The surface this binder covered was built mostly from loops, with a few strand residues alongside. It offered a tryptophan, a tyrosine and several polar side chains, many of them acidic. The target was a DUF551 domain-containing protein from Pseudomonas, and the binder was a helical minibinder of 84 residues.

The target sequence was: MTWIIAKDRLPAAGTTVLCKLRHWNTKSTVEELLTRVEEGDCTWRTAGDGCEISYDWDVIEWEE

The starting design was: NHHHHNHANLSKAEQAKLRQQQAIEFDIRKRIERIKTLKAQGGDEAEIQELVDEIAEIFRENRGKYLNYKIVQKFKEEVNAALA

Here is the predicted structure of the unmutated complex.
Amino acid sequence: MTWIIAKDRLPAAGTTVLCKLRHWNTKSTVEELLTRVEEGDCTWRTAGDGCEISYDWDVIEWEE
Amino acid sequence: NHHHHNHANLSKAEQAKLRQQQAIEFDIRKRIERIKTLKAQGGDEAEIQELVDEIAEIFRENRGKYLNYKIVQKFKEEVNAALA
């Protein structure tokens, strides 16, 4: 299992992967399962409820 | 071809959307400038955090309308630089 820097490479659309998210202001980090999407402005949805992630959180890494 | 024809690919609706986007971006920049001023004055951290929260709300309110991911990421960087 390898952590991939999201700025370097993203998984294929439709792929569900564990992501490291960082709050843009506080810099707190959390991990969450997200599905990569290519819909308009949205690049990630939560794997559970399919909601777009808030702009508050930046996906910085994902696990391949 | 005159100056407006360099923008001839923009309809009136697209021009109005661009103007609204610019107005929203200006509202964000005003808050960033206020943060910079407060930081320079050794300022009220509660007021600074309020301004940051207001900017975040502007991001959320205008998602998919007048702001997009790229614009928001640029402003996040500007806010973080102002707070440094």

All structures and outcomes here came from computation, and none from experiment. Each round edited the best design so far, called the baseline.

Round one made Val52Lys/Asn68Ser/Tyr69Arg. In the binder's second helix, Val52 rested against target Trp24 and Asn25. Loop residue Asn68 grazed target Asp41 and Tyr55, and Tyr69, in the third helix, held that aspartate through packing and a backbone hydrogen bond. The predicted affinity was compromised, and the starting design stayed. Lys52 hydrogen-bonded to target Asn25, while Arg69 reached target Glu52 and the Ile53 backbone. However, the binder's Arg63 lost its own bond to that backbone, so some new contacts may merely have replaced old ones.

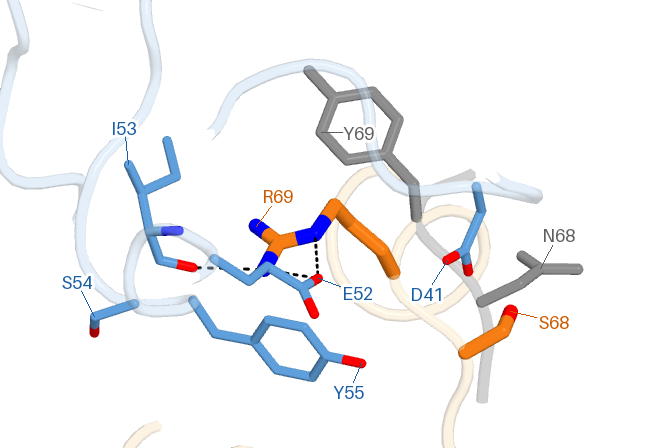
Tyr69Arg and Asn68Ser are shown near target Asp41, Glu52 and Tyr55, with old side chains gray, new ones orange and target residues blue. In every panel, a dashed line is a polar contact in that particular model; a bond that most other predictions lack is treated as absent in the text.

Round two made Phe59Trp/Asn68Ser/Asn80Asp. Phe59, in the second helix, lay against target Trp24 and Tyr55. Asn68 made only glancing contact, and Asn80, in the third helix, touched target Trp24 and bonded to its backbone. Taken together, the edits appeared to favor binding in the model, and all three entered the baseline. Trp59 kept both aromatic partners, and Asp80 exchanged the old contacts for a salt bridge to target Lys27. A broader ring and a new charge pair could each have helped, but neither was tested alone.

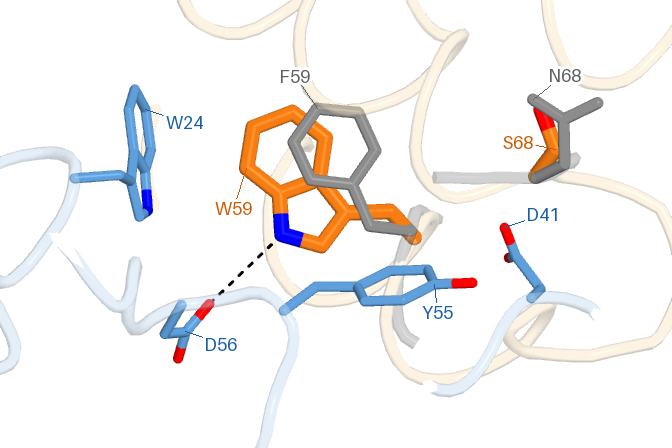
Phe59Trp and Asn68Ser are shown with target Trp24, Asp41, Tyr55 and Asp56.

Round three made Val79Asp, at a third-helix position that leaned on target Trp24. Checked in silico, it looked like a downgrade and was dropped. The aspartate hardly reached the ring, and the binder shifted on the target. A carboxylate, which prefers water, was probably a poor substitute for a nonpolar contact.

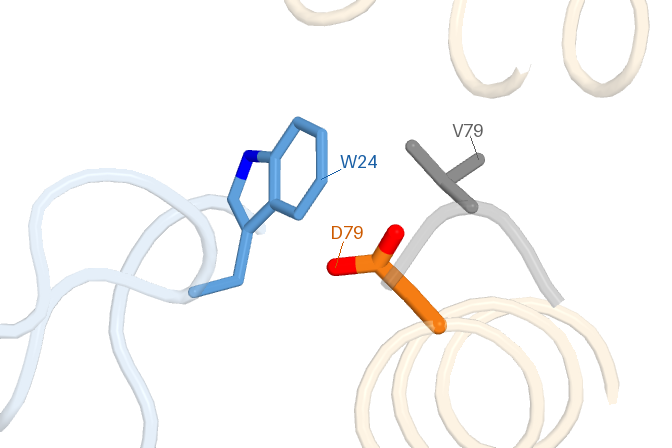
Val79Asp is shown beside target Trp24.

Round four made Arg63Ala in the binder's loop. The arginine had paired with target Glu52, bonded to the target's Ile53 backbone and touched its Tyr55. In this model, the edit appeared to leave the binder worse at binding, so the baseline held. Alanine kept only the tyrosine contact, and binder Trp59 and Leu67 lost their contacts with that same residue. The arginine apparently supplied useful polar bonds at this stage and may also have steadied its neighbors.

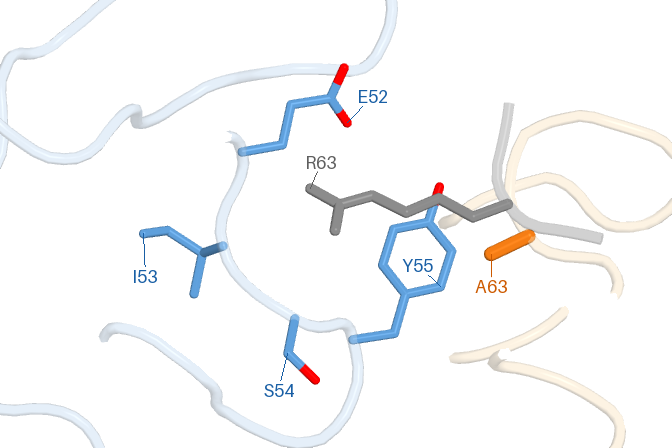
Arg63Ala is shown with target Glu52, Ile53 and Tyr55.

Round five made Val52Ser/Val72Glu/Leu83Val. Val52 sat against target Trp24. In the third helix, Val72 met target Tyr55 and Leu83 brushed target Asn25. Here is what the edits did: they lowered predicted affinity sharply, and none was kept. The binder could no longer be placed reliably. Making two nonpolar contacts polar was a plausible cause, especially with one turning negative near an acidic surface.

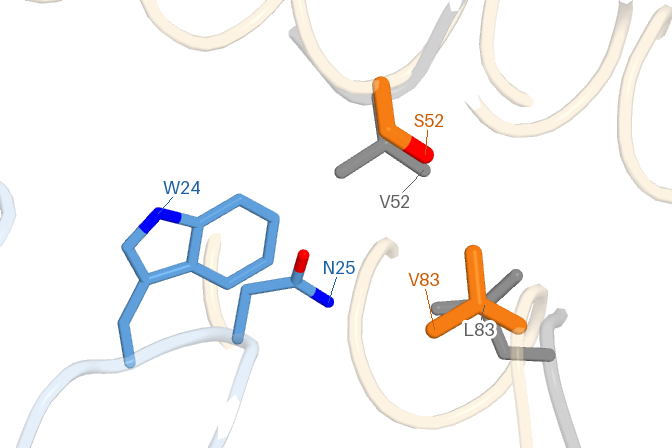
Val52Ser and Leu83Val are overlaid on the earlier design's pose, near target Trp24 and Asn25.

Round six made Val52Lys/Ala56Gly/Tyr69Arg. Val52 and its helix neighbor Ala56 both touched target Trp24, while Tyr69 contacted target Tyr55 and made a backbone bond to target Asp41. According to the structural model, binding increased, and this became the baseline. Lys52 lay along target Trp24 and hydrogen-bonded to the adjacent Asn25, and binder Asp53 and Ile55 joined that patch. Arg69 formed a salt bridge with target Glu52 and took over the bond to target Ile53 from binder Arg63. Long basic side chains can pack with their stems and bond with their tips, which may suit these sites. Yet the same pair had lost in round one, so the gain presumably involved Gly56, the inherited Trp59 and Asp80, or some combination.

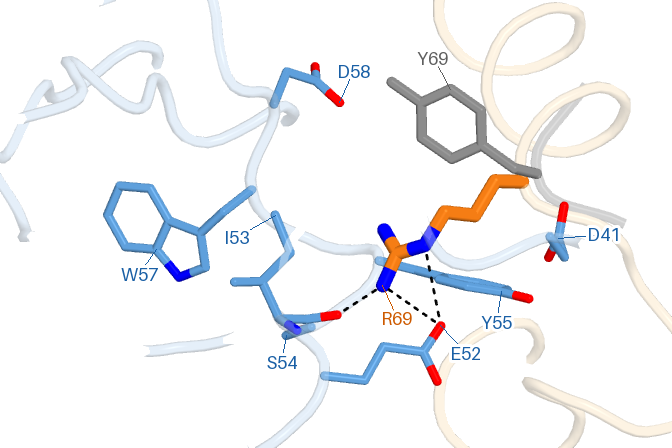
Tyr69Arg is shown among target Asp41, Glu52, Ile53 and Tyr55.

Round seven made Asp27Glu in the binder's first helix, where the aspartate had no lasting contact with the target. The predicted affinity was essentially unaltered, and the baseline stayed. Glutamate found no steady partner either, as one might expect for a conservative swap away from the interface.

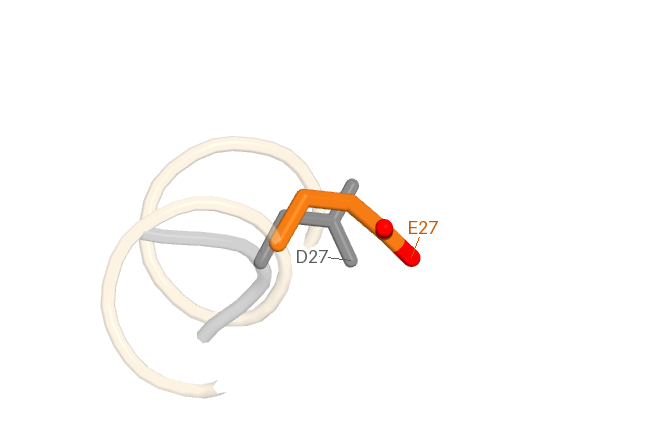
Asp27Glu is shown, with no target residue near enough to draw.

Round eight made Gly56Glu/Arg63Pro/Arg69Pro. Gly56 skimmed target Trp24 and Asp56, Arg63 now only rested on target Tyr55, and Arg69 engaged target Asp41, Glu52, Ile53 and Tyr55. Taken as a set, the edits appeared to disfavor modelled binding strongly and were discarded. No trustworthy arrangement of the complex emerged. Losing the reach of Arg69, or placing a glutamate near a target aspartate, could have been responsible.

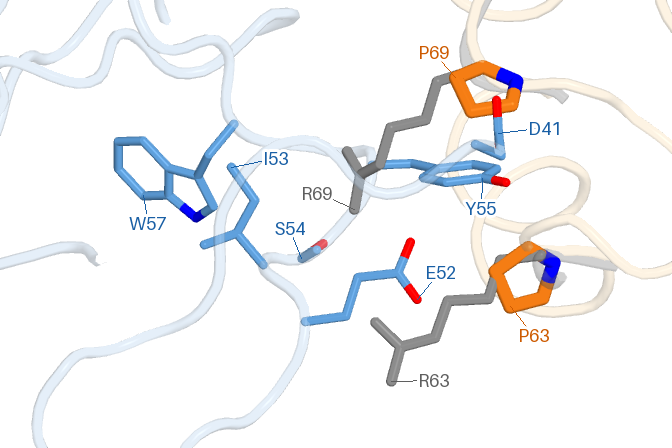
Arg69Pro and Arg63Pro are overlaid on the earlier design's pose, near target Asp41, Glu52 and Tyr55.

Round nine made Arg63Pro alone, replacing the loop arginine that rested on target Tyr55. Checked in silico, it looked like an upgrade and joined the baseline. Proline scarcely touched the tyrosine, and binder Arg69 lost some packing, so the contacts did not explain the gain. Perhaps proline stiffened the loop at little cost, now that Arg69 made the polar bonds that Arg63 had supplied in round four.

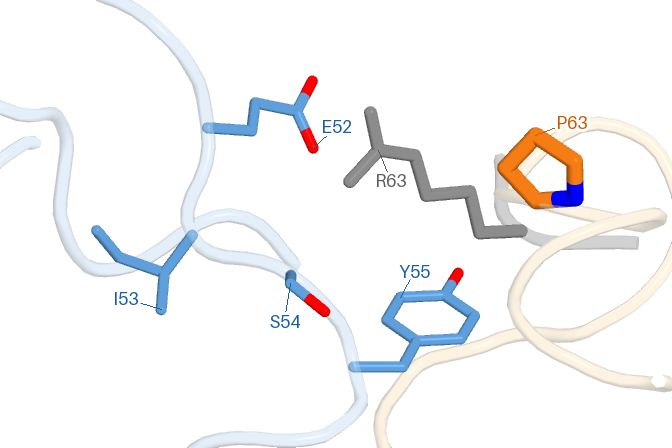
Arg63Pro is shown with target Glu52, Ile53 and Tyr55.

Round ten made Lys52Val/Arg69Tyr/Asp80Gln. Lys52 had hydrogen-bonded to target Asn25, while Arg69 and Asp80 formed salt bridges with target Glu52 and Lys27, respectively. In this model, the binder appeared far worse at binding, and the baseline stood. Val52 and Tyr69 still packed against the target, and Gln80 bonded to the target's Trp24 backbone. But both salt bridges vanished, along with the bonds from three binder residues to target Asn25, suggesting that packing could not replace this polar network.

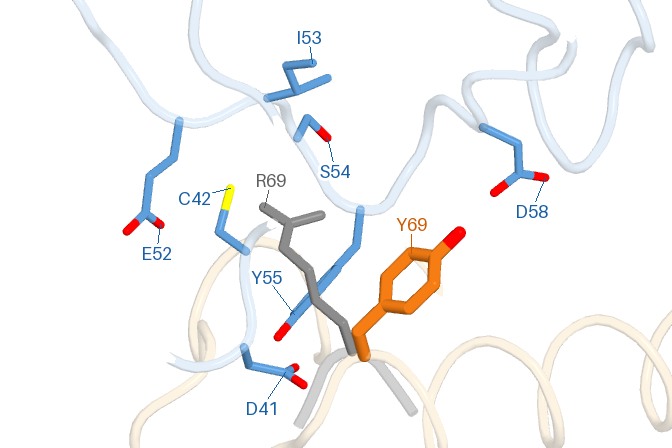
Arg69Tyr is shown with target Asp41, Glu52, Ile53 and Tyr55.

Round eleven made Ile55Tyr, where the binder's second helix pressed on target Trp24. Here is what that did: it lowered predicted affinity greatly, so isoleucine stayed. The tyrosine still met the tryptophan, and binder Lys52 even gained a bond to the target's Asn25 backbone. The contacts left the loss unexplained, though the larger, more polar ring may have fitted poorly.

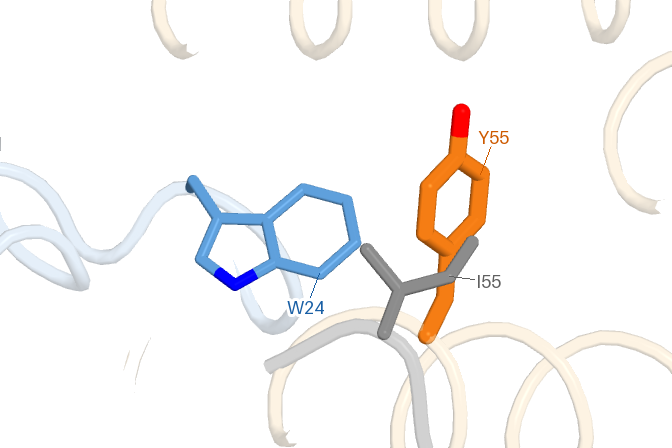
The binder's Ile55Tyr is shown beside target Trp24.

Round twelve made Trp59Val/Val72Phe/Val79Leu. Trp59 spanned target Trp24 and Tyr55 and hydrogen-bonded to target Asp56, while Val72 touched the tyrosine and Val79 the target's tryptophan. According to the structural model, binding decreased, and the edits were set aside. Phe72 reached both target rings and Leu79 kept its contact, but Val59 retained only the tyrosine. Extra bulk on the third helix apparently did not make up for the missing indole.

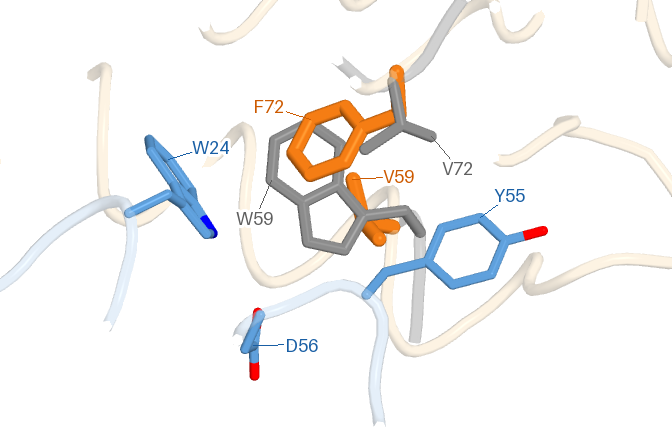
Trp59Val and Val72Phe are shown with target Trp24, Tyr55 and Asp56.

Round thirteen made Gln49Glu/Asp53Arg/Lys76Gln. From the second helix, Gln49 and Asp53 both hydrogen-bonded to target Asn25. From the third, Lys76 lay on the target's Trp24, bonded to its Tyr55 backbone and paired with its Asp58. The predicted affinity was severely compromised, and the baseline was retained. No dependable binding position was found. Losing the lysine's charge was a likely contributor, though the two edits beside the asparagine could also have mattered.

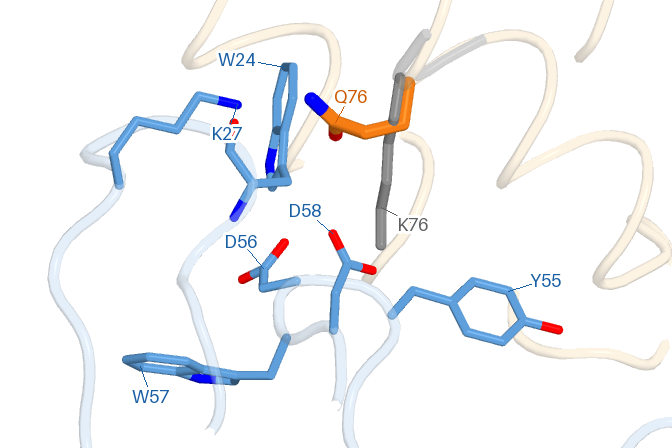
Lys76Gln is overlaid on the earlier design's pose, near target Trp24, Tyr55 and Asp58.

Round fourteen made Lys52Leu/Trp59Thr/Leu67Ile. Lys52 contacted target Trp24 and Asn25, Trp59 bridged the two target rings, and loop residue Leu67 bonded through its backbone to target Tyr55. Taken together, these edits appeared to disfavor computed binding heavily and were not kept. Ile67 preserved the backbone bond, but Leu52 lost target Asn25, and Thr59 lost target Trp24 and Asp56. As in round twelve, shrinking binder position 59 probably contributed.

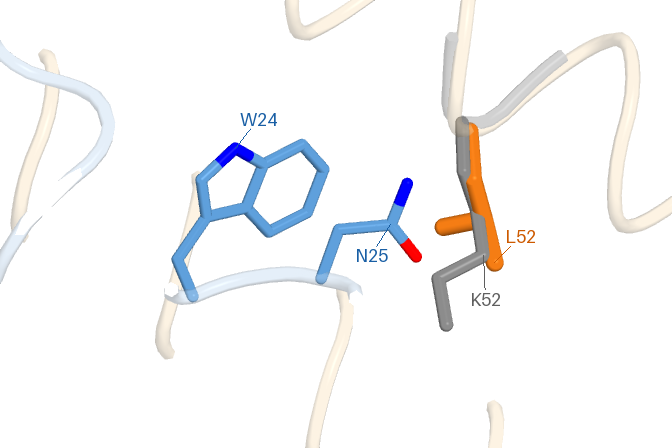
Lys52Leu is shown with target Trp24 and Asn25.

Round fifteen made Val79Met, returning to the valine against target Trp24. Checked in silico, it looked like a wash, and valine remained. Methionine made the same contact. Set beside the aspartate of round three, this suggested that nonpolar character mattered more here than exact shape.

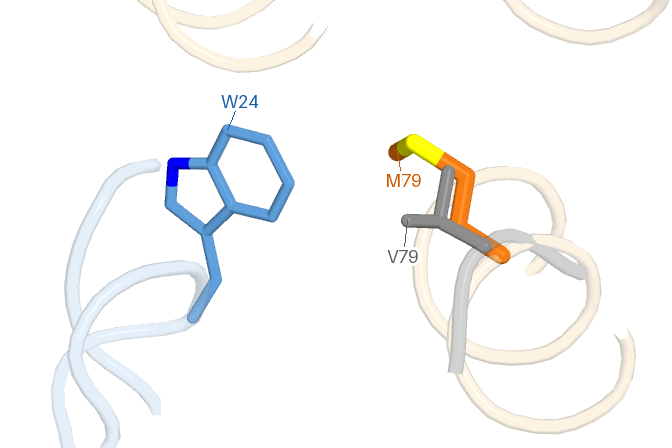
Val79Met is shown beside target Trp24.

Round sixteen made Arg69Glu/Gln73Arg/Lys76Thr, all in the third helix. Arg69 paired with target Glu52, and Lys76 with target Asp58, which binder Gln73 only grazed. In this model, the edits appeared to leave the binder much worse at binding, and they were rejected. The complex could not be modelled with confidence. Two positive charges had been removed from their acidic partners, and a new arginine nearby apparently could not compensate.

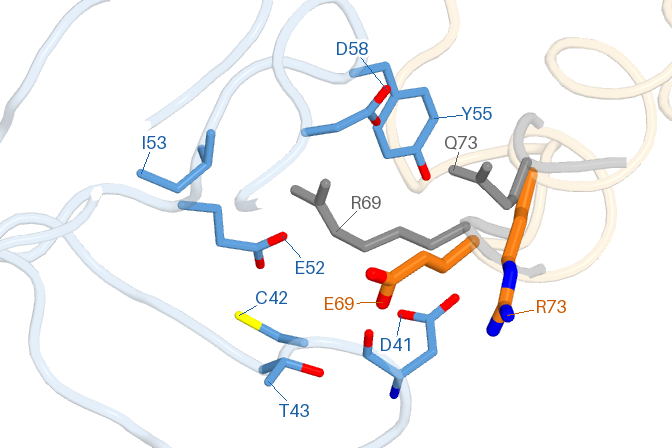
Arg69Glu and Gln73Arg are overlaid on the earlier design's pose, near target Asp41, Glu52 and Asp58.

Round seventeen made Asp27Glu/Pro63Ala/Ile71Thr. Neither Asp27 nor the third helix's Ile71 had a steady target partner, and Pro63 lightly touched target Tyr55. Here is what this combination did: it lowered predicted affinity, leaving the baseline in place. Ala63 settled against the tyrosine while binder Trp59 lost contact with it, just as in round four. That repetition pointed toward the alanine, although Thr71 might also have weakened its helix.

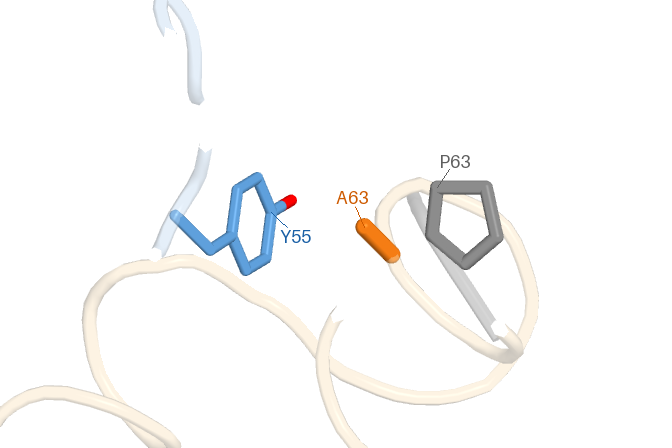
Pro63Ala is shown beside target Tyr55.

Round eighteen made Pro63Met/Leu67Tyr/Arg69Val. Pro63 brushed target Tyr55, the backbone of Leu67 bonded to it, and Arg69 touched it while also holding target Asp41, Glu52 and Ile53. According to the structural model, binding decreased steeply, and the baseline held. With no convincing placement, new contacts could not be read. Valine could not have supplied the arginine's charge or reach, and the other edits may have reshaped the loop.

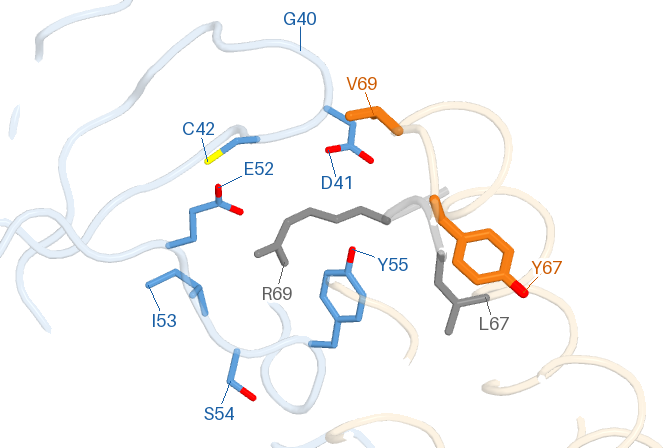
Arg69Val and Leu67Tyr are overlaid on the earlier design's pose, near target Asp41, Glu52 and Tyr55.

The best design overall was therefore the one from round nine, carrying Val52Lys/Ala56Gly/Phe59Trp/Arg63Pro/Asn68Ser/Tyr69Arg/Asn80Asp. It was predicted to bind far better than the start, with a confidently modelled interface.

Its sequence was: NHHHHNHANLSKAEQAKLRQQQAIEFDIRKRIERIKTLKAQGGDEAEIQELKDEIGEIWRENPGKYLSRKIVQKFKEEVDAALA

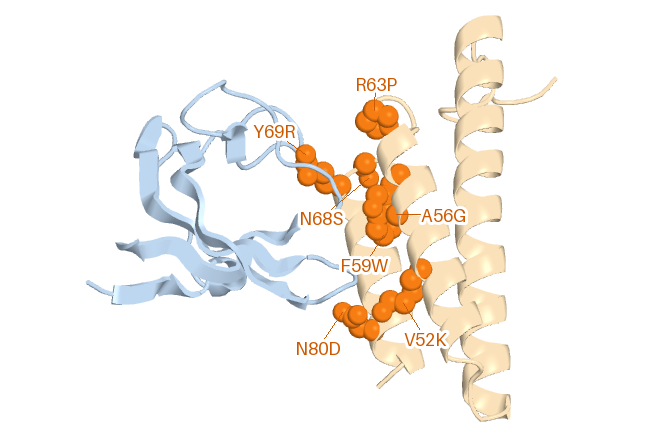
The whole final complex is shown with the target pale blue, the binder pale orange and the side chains that differ from the start as orange spheres.

The predictions favored a binder that covered the target's Trp24 and Tyr55 with well-fitted nonpolar groups. On the binder, that meant tryptophan at 59 spanning both rings, isoleucine at 55, valine at 72, and valine or methionine at 79. Around this core, they favored complementary charges: binder Arg69, Arg60 and Lys76 faced target Glu52, Asp56 and Asp58, respectively, and binder Asp80 faced target Lys27. Binder Gln49, Lys52 and Asp53 supplied hydrogen bonds to target Asn25. The binder's loop held target Tyr55 through its backbone, and proline was preferred at 63 with Arg69 in place. Many of these preferences rested on grouped edits, and Arg60 was never varied.

The clearest things to avoid, each isolated by a single edit, were aspartate at binder position 79, tyrosine at 55, and alanine at 63 while the arginine there still carried polar bonds. The grouped edits also argued against shrinking the binder's Trp59 or stripping the positive charges from its Arg69 and Lys76.